The target is a cation transporter from Rhodobium, possibly a single domain of it.

Target sequence: MNEPADSDLIAAFWQIRPMLKIAHHIPGRIRLSVSLKALTSGPKLSPGTVETLLARLEGIMSVRINRAAGSATVAYDPNTFPPDLWSKIIAGDRPEVDAEIRRRLDLTDA

Starting nanobody, numbered sequentially along the chain: DVQLQASGGGSVQAGGSLRLSCVASQNILDITAMGWYRQVPGSQRERVALISGSSITYAGSVEGRFTISRDNAKNSIYLQMNNLKPEDSAVYYCRAFKGEVYWGQGTQVTVSS

This is the structural model for those sequences.
């Protein structure tokens, strides 16, 4: 059983990002979902890969994955992970988002 | 559901070393991420070191001085803390992520000048 490398985690994010939606969001709790296309023909993400990526981010407190619905409900500390960062990550420009994700995964020193 | 027991804290003079231990109630191969955090009174708990699979990261303030390691047979992680400074004084907490965050009890580290 292979553990995902950091580069594999980031690549998986970029493969799925065009299909991600915020289904529900209040400060401290967000539900993310994927389009029907991603569920049927998109890249396959194991629940372990999704949990590993989120577990590496500071401020993430819990992750509950509903595979049938293609959604993940995430509880987080809004003082550590700003609520508006979710939309920036999902919709922001790739160079800036990539740098932000790498920083929060502790892949680069500032 | 994951219970964590941290130990190994104590008092030491600056330049000294301590080794913290944390034992998990489950096979640590089944835990997504484990790490060490520390907190001084009046401040937020801060991450010191994280191990997830083969990936290890450190806070910049401890890099080169602290080493996190894992012993799968003992279901344990460790934090070797070398060249300790008074600024390292804090309550140290073991943390595990398996679907959600679990915390161990704190262990006090005190570094005197």
């Amino acid at each position: 059983m292979n553990e995902p490398a950091d580069s594999d985690l980031i690549a998986a994010f970029w493969q799925i990002r065009p299909m991600l939606k915020i289904a529900h969001h209040i400060p401290g709790r967000i539900r993310l979902s994927v389009s029907l296309k991603a569920l049927t023909s998109g890249p396959k993400l194991s629940p372990g890969t999704v949990e590993t990526l989120l577990a590496r981010l500071e401020g993430i407190m819990s992750v509950r994955i509903n595979r049938a619905a293609g959604s993940a409900t995430v509880a987080y500390d809004p003082n550590t992970f700003p609520p508006d960062l979710w939309s920036k990550i999902i919709a922001g420009d790739r160079p800036e988002v990539d740098a932000e994700i790498r920083r929060r995964l502790d892949l680069t020193d500032a | 559901d994951v219970q964590l027991q941290a130990s190994g804290g104590g008092s030491v003079q600056a330049g000294g070393s301590l080794r913290l231990s944390c034992v998990a109630s489950q096979n640590i191969l089944d835990i997504t991420a484990m790490g060490w955090y520390r907190q001084v009174p009046g401040s937020q708990r801060e991450r010191v070191a994280l191990i997830s699979g083969s990936s290890i990261t450190y806070a910049g303030s401890v890099e080169g001085r602290f080493t996190i390691s894992r012993d799968n047979a003992k279901n344990s992680i460790y934090l070797q803390m070398n060249n300790l400074k008074p600024e390292d004084s804090a309550v140290y907490y073991c943390r595990a992520f398996k679907g959600e965050v679990y915390w161990g009890q704190g262990t006090q580290v005190t570094v005197s000048s």

Every structure and outcome here reflects a computed view of the interface, not a laboratory measurement.

The first mutant has glycine in place of Ser54 in CDR2 and tyrosine in place of Phe97 in CDR3. Ser54 grazes target Glu3, while Phe97 lies against target Glu51, Ala55, Ile60, Ser62 and Val63. Assuming the binder acquires both substitutions, the complex is predicted to be far less stable. No reliable binding mode emerges. The added hydroxyl may suit this partly nonpolar patch poorly, but the two substitutions cannot be judged separately.

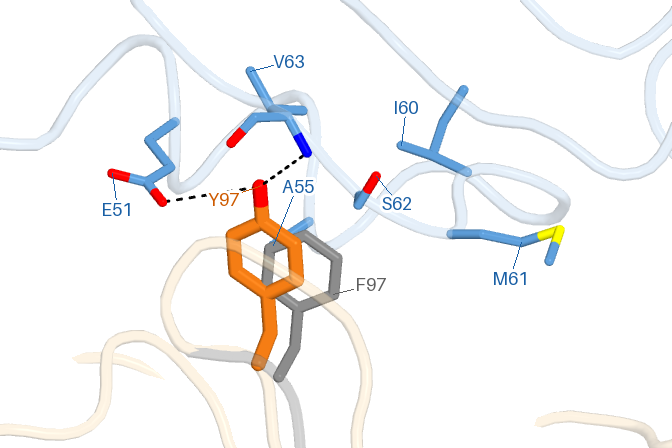
Tyrosine (orange) in place of Phe97 (gray), with target Glu51, Ala55 and Ile60 through Val63 in blue. Here and below, any dashes link polar atoms that lie close in one sampled model; a bond that most other predictions lack is treated as absent in the text.

The next mutant has leucine in place of Gly53 in CDR2 and valine in place of Gly99 in CDR3. Gly53 brushes target Glu3, and the Gly99 backbone hydrogen-bonds to target Glu51 and the backbone of target Val63. Together the substitutions make predicted binding much weaker. The binder cannot be placed with confidence, so it is unclear whether either new side chain crowds the interface.

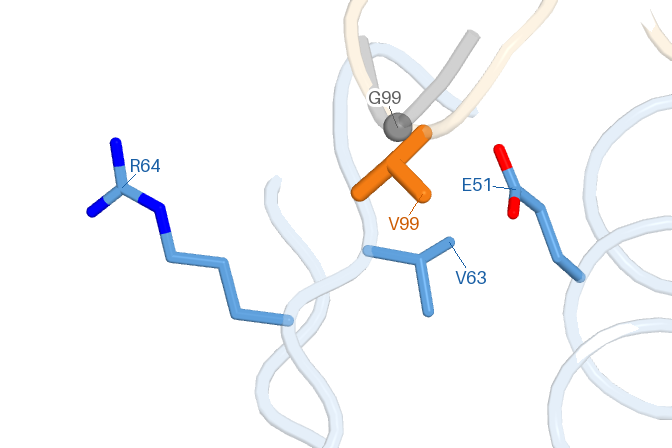
Valine in place of Gly99, overlaid on the parent pose beside target Glu51, Val63 and Arg64.

Glycine in place of Ser55 is paired with serine in place of Phe97. Ser55, in CDR2, hydrogen-bonds to target Asp6 and Arg56, and Phe97 covers the patch around target Ile60. In this mutant, modelled recognition of the target is far poorer. No dependable complex forms, plausibly because a hydrogen-bonding hydroxyl and a broad packing surface disappear together.

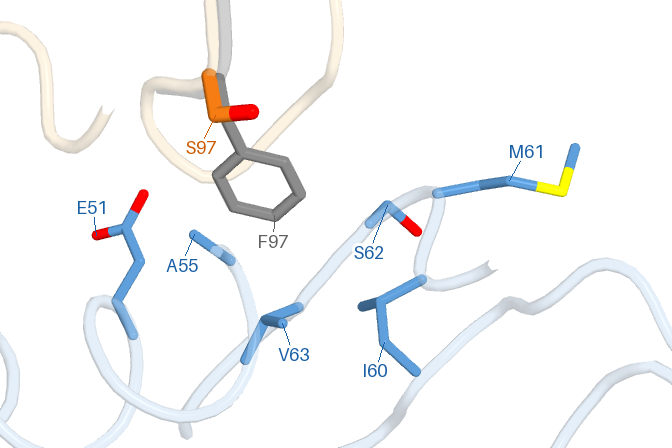
Serine in place of Phe97, overlaid on the parent pose near target Ala55, Ile60 and Val63.

Tryptophan in place of Val101 alters a CDR3 residue that rests against target Met61 and shares a backbone hydrogen bond with it. Predicted affinity falls sharply relative to the parent sequence. The new contacts are uncertain, but the bulky indole may keep the two backbones from pairing.

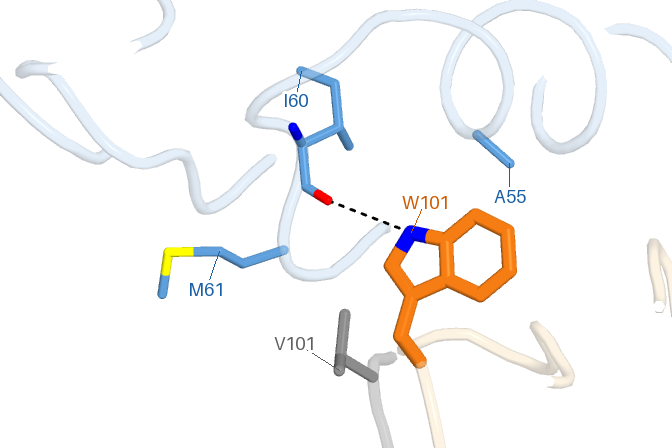
Tryptophan in place of Val101, with target Ala55, Ile60 and Met61.

Another mutant combines tyrosine in place of Phe97 with serine in place of Gly99. Both original residues meet target Glu51 and Val63, the first by packing and the second through backbone hydrogen bonds. With these substitutions, the complex is expected to be much less stable. There is no trustworthy geometry to inspect. Tyrosine at this position is again a suspect, though it is not tested alone.

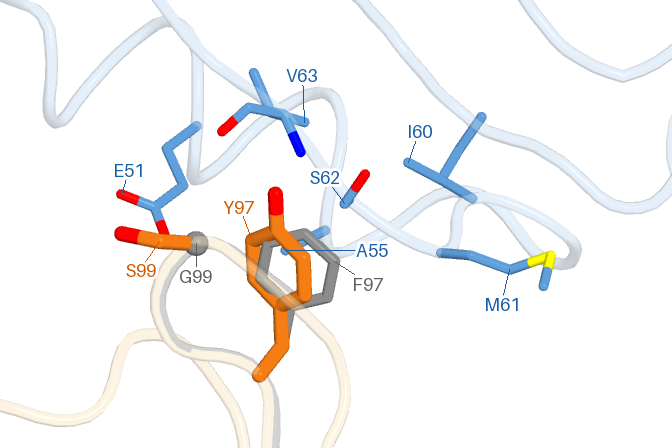
Tyrosine in place of Phe97 and serine in place of Gly99, overlaid on the parent pose near target Glu51, Ile60 and Val63.

Glutamine in place of Phe97 comes with alanine in place of Glu100. Both CDR3 residues touch target Ser62, and Phe97 also spans the neighbouring surface. The pair makes computed binding far weaker. The binder has no well-defined position, perhaps because a flexible amide substitutes poorly for a flat hydrophobic ring, although shortening Glu100 may contribute.

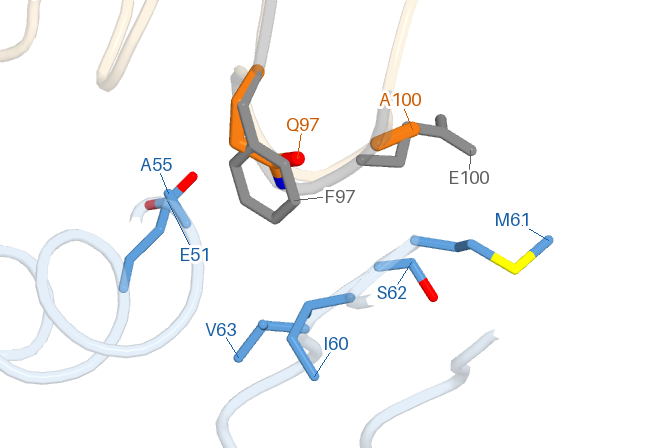
Glutamine in place of Phe97 and alanine in place of Glu100, overlaid on the parent pose near target Ile60 through Val63.

Tyrosine is next introduced in place of both Leu50 and Phe97. Leu50, in CDR2, leans on target Arg56, and Phe97 on the patch that includes target Ala55. Predicted recognition of the target is much poorer in this mutant. No arrangement is convincing. Both sites gain size and a polar group, and either could disturb close packing.

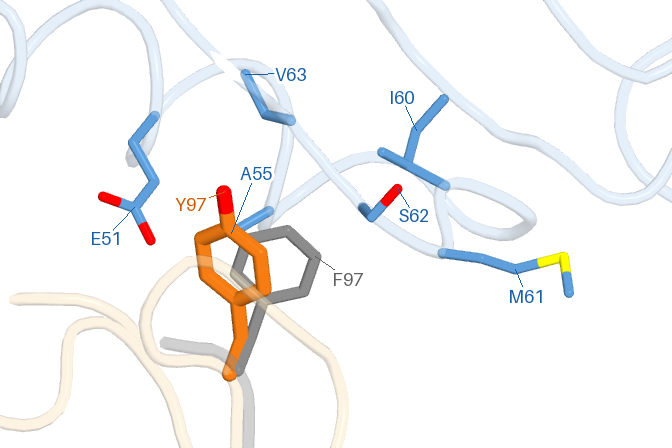
Tyrosine in place of Phe97, overlaid on the parent pose near target Glu51, Ala55 and Ile60.

Phenylalanine in place of Leu50 changes the residue lying against target Arg56, this time on its own. Modelled affinity drops far below that of the parent sequence. The pose is unresolved. Since both side chains are hydrophobic, size or shape probably matters here.

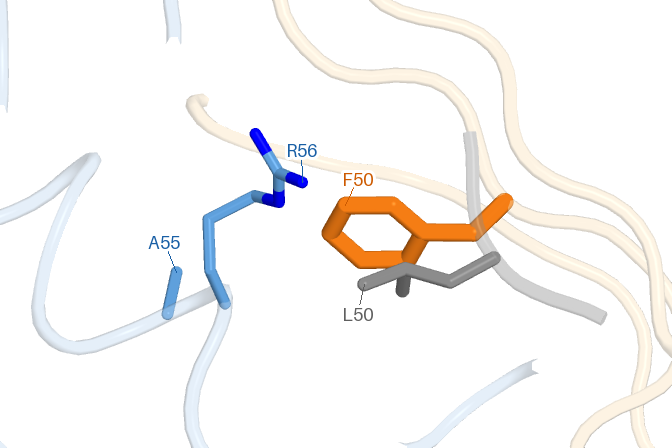
Phenylalanine in place of Leu50, with target Ala55 and Arg56.

Lysine in place of Phe97 changes only the ring that covers target Ala55, Ile60 and Val63. Assuming the binder takes this substitution, the predicted complex is far less stable. No credible interface remains. The likely reason is that lysine gives up the ring's packing and brings a charge against nonpolar side chains.

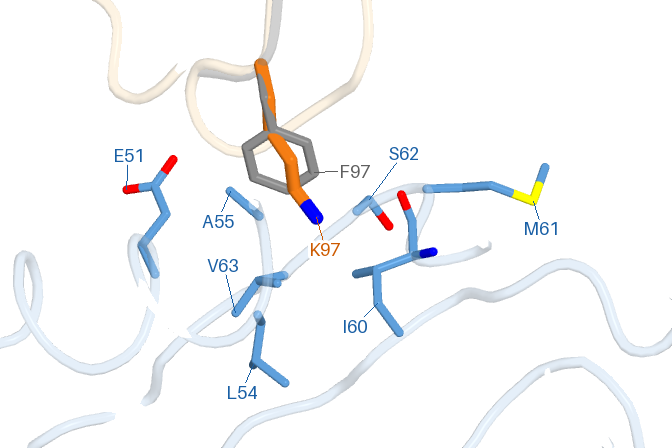
Lysine in place of Phe97, overlaid on the parent pose near target Glu51, Ala55, Ile60 and Val63.

Arginine in place of Ser55 replaces the hydroxyl that hydrogen-bonds to target Asp6 and Arg56. The substitution makes predicted binding stronger, and this mutant becomes the parent sequence. Arg55 lies against target Asp6 and forms a salt bridge with it, while binder framework residue Tyr37 gains contact with target Glu58. Better reach toward the target's acidic N-terminal segment apparently outweighs the nearby positive charge of target Arg56.

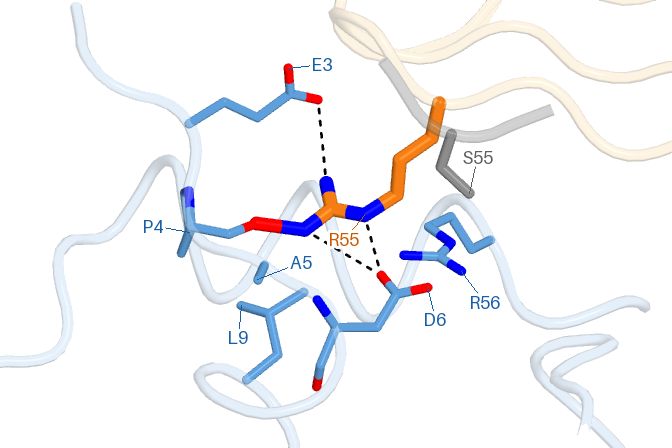
Arginine in place of Ser55, with target Glu3, Asp6, Leu9 and Arg56.

With Arg55 retained, the next mutant has arginine in place of Leu50, which sits against target Arg56. In this mutant, computed recognition is far poorer. Arg50 still touches target Arg56 and hydrogen-bonds to its backbone, but binder Arg47 loses its own bond to that backbone and gains a salt bridge to target Asp106. Binder Thr32 also lets go of target Glu51. An extra positive charge among these arginines may shift the interface at a net cost.

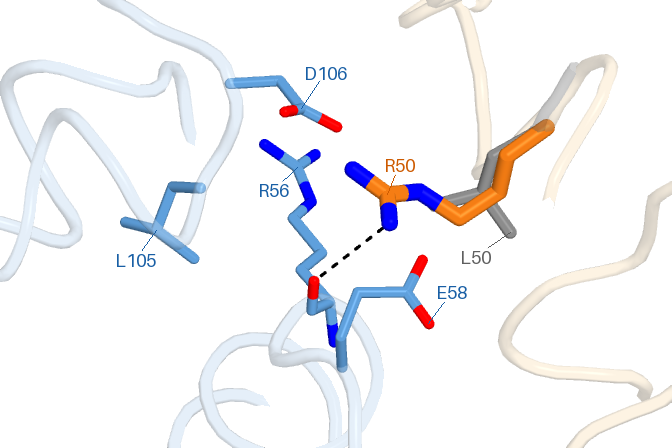
Arginine in place of Leu50, with target Arg56, Glu58 and Asp106.

Glutamine in place of Lys98 alters a CDR3 residue in only marginal contact with target Glu51. Predicted affinity falls relative to the parent sequence. Gln98 makes equally slight contact, so the contacts do not explain the result, though a longer-range attraction to the glutamate may be lost.

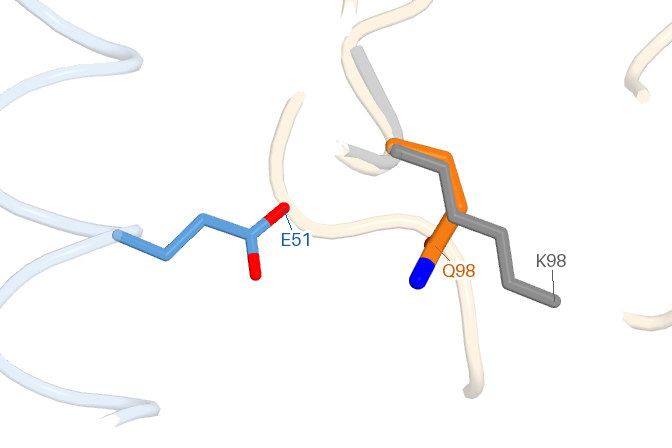
Glutamine in place of Lys98, with target Glu51.

Serine in place of Thr57 removes a methyl group from a CDR2 residue that just reaches target Asp106. Once the binder acquires it, the complex is expected to be less stable. Ser57 settles against target Leu107 instead, a small shift that offers no clear reason for the decline.

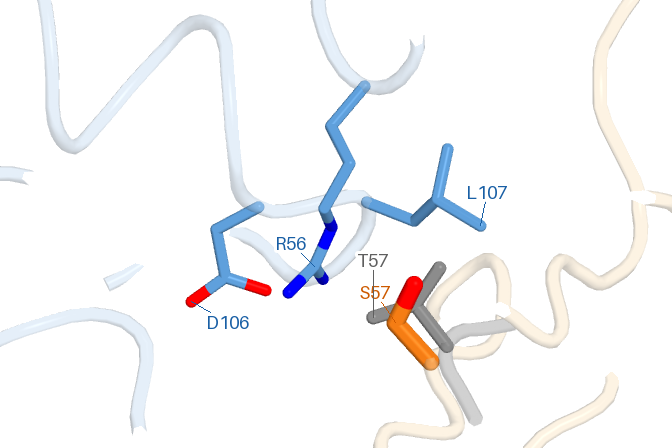
Serine in place of Thr57, with target Arg56, Asp106 and Leu107.

Arginine in place of Leu50 and glutamine in place of Lys98 are then combined. The original residues respectively rest on target Arg56 and skim target Glu51. The combination makes modelled binding much weaker. The binder can no longer be positioned reliably, in keeping with the cost of each substitution alone.

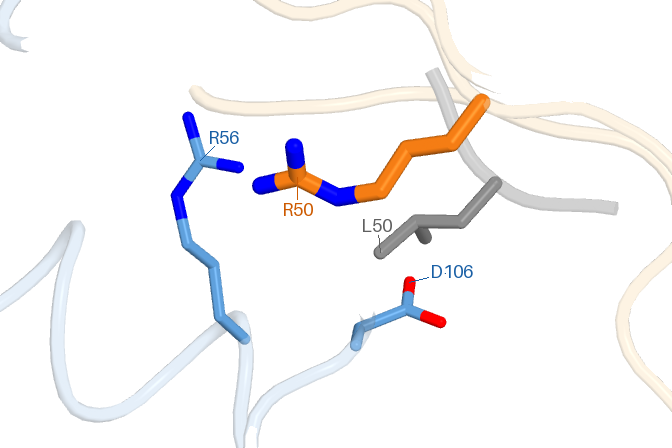
Arginine in place of Leu50, with target Arg56 and Asp106.

Asparagine in place of Ser54 accompanies threonine in place of Phe97. In the current parent sequence, Ser54 hydrogen-bonds to target Glu3 through both backbone and side chain, and Phe97 still covers the patch around target Ile60. Predicted recognition in this mutant is far poorer. Its contacts cannot be assigned. Threonine is probably too small to replace the ring, though the substitution at binder position 54 may add to the loss.

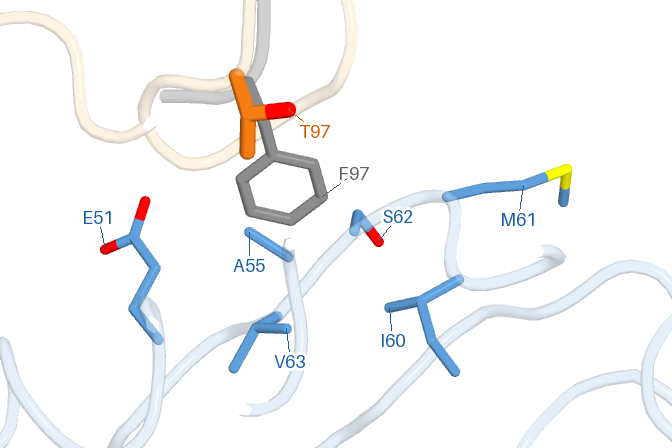
Threonine in place of Phe97, overlaid on the parent pose near target Ala55, Ile60 and Val63.

Another mutant has arginine in place of Ser54 and histidine in place of Arg55, the residues that respectively hydrogen-bond to target Glu3 and form the salt bridge to target Asp6. Predicted affinity stays about level, and the parent sequence is kept. Arg54 only grazes target Glu3, His55 rests on target Arg56, and binder Tyr37 loses its contacts with target Glu58. Reduced repulsion from target Arg56, with a positive charge still near the acidic segment, may offset the lost bonds.

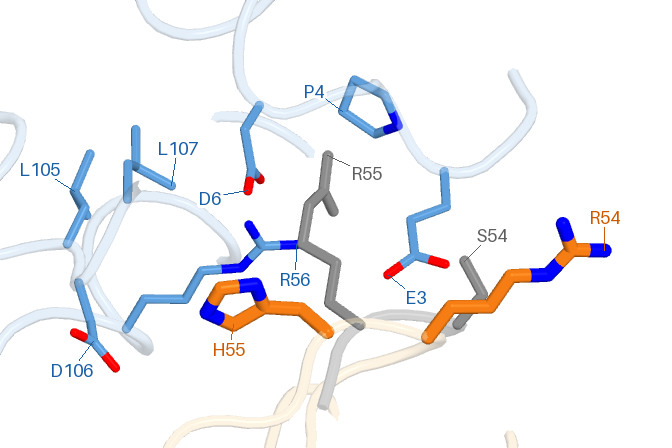
Arginine in place of Ser54 and histidine in place of Arg55, with target Glu3, Asp6 and Arg56.

Serine in place of Thr32 is paired with lysine in place of Gly99. Thr32, in CDR1, hydrogen-bonds to target Glu51 and touches both it and target Thr52, while the Gly99 backbone bonds to target Glu51 and Val63. Assuming the binder acquires both, the complex is predicted to be more stable, and the mutant becomes the parent sequence. Ser32 and Lys99 keep the same contacts, which leaves the gain unexplained. Lysine may add attraction toward target Glu51, but neither substitution can be credited alone.

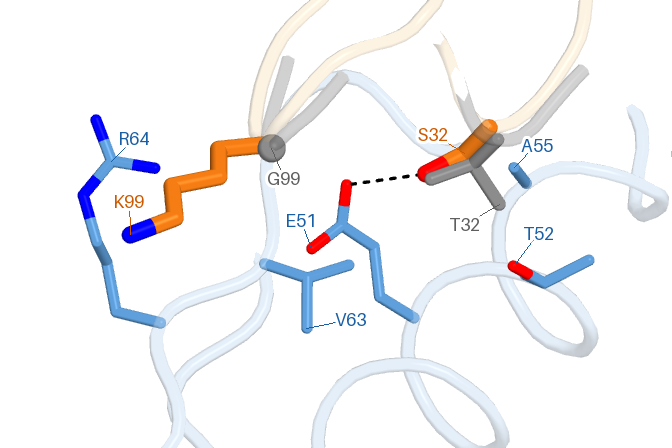
Serine in place of Thr32 and lysine in place of Gly99, with target Glu51, Thr52 and Val63.

Tryptophan in place of Lys99 again changes the residue whose backbone bonds to target Glu51 and Val63. The substitution makes predicted binding weaker. Trp99 keeps those bonds, adds another to target Glu51, and lies against target Glu51, Leu54, Val63 and Ile65. Binder Ser52 and Arg55 gain hydrogen bonds to target Arg56 and the target Asp106 backbone, respectively. However, binder Tyr37 releases target Glu58, and binder Arg47 loses its bond to the target Arg56 backbone. Losing these framework contacts, and perhaps the positive charge, seems to cost more than the new packing returns.

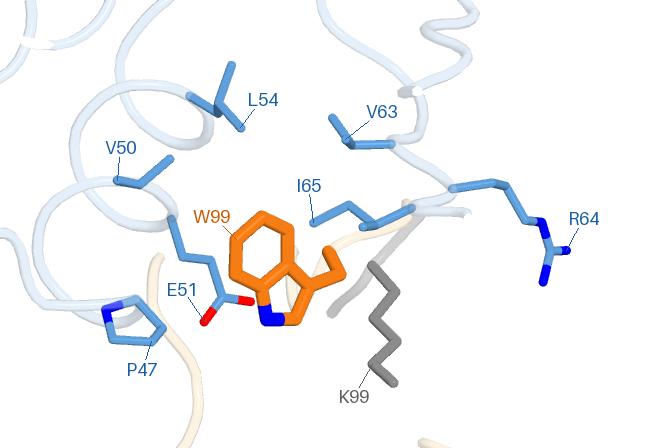
Tryptophan in place of Lys99, with target Glu51, Leu54, Val63 and Ile65.

The best design overall carries serine in place of Thr32, arginine in place of Ser55 and lysine in place of Gly99. It is predicted to bind far better than the starting nanobody, with moderate confidence in the modelled interface.

Final sequence: DVQLQASGGGSVQAGGSLRLSCVASQNILDISAMGWYRQVPGSQRERVALISGSRITYAGSVEGRFTISRDNAKNSIYLQMNNLKPEDSAVYYCRAFKKEVYWGQGTQVTVSS

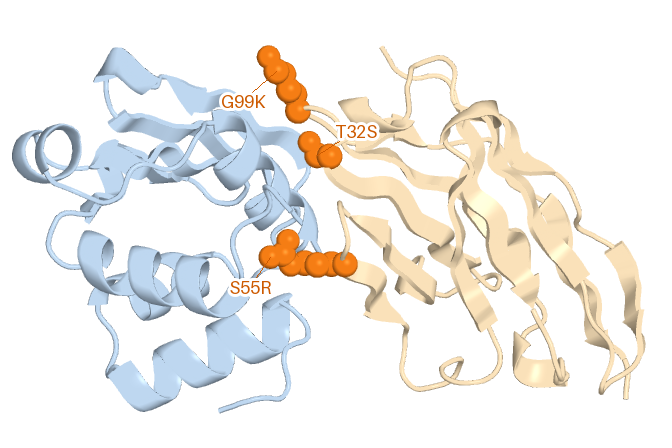
The final complex, with the target in pale blue, the binder in pale orange and the side chains that differ from the start as orange spheres.

The predictions favor a binder whose CDR3 pairs its backbone with target Met61 and Val63 and sets Phe97 on the patch around target Ala55 and Ile60. Every mutant lacking that phenylalanine fares far worse, although only lysine is tested alone. The backbone pairing comes from binder positions 101 and 99. Compact valine is preferred to tryptophan at 101, and lysine is favored at 99 when accompanied by Ser32, whose hydroxyl bonds to target Glu51.

In CDR2, the predictions favor leucine at position 50 against target Arg56, threonine at 57, and arginine at 55 facing target Glu3 and Asp6, with Ser54 bonding alongside. Arginine at 54 with histidine at 55 does about as well. Binder Lys98 is worth keeping, as apparently are the framework contacts of Tyr37 and Arg47 with target Glu58. The substitutions to avoid are an aromatic residue or arginine at binder position 50, a polar or charged replacement for Phe97, and tryptophan at 99 or 101, even where a larger side chain offers extra contacts.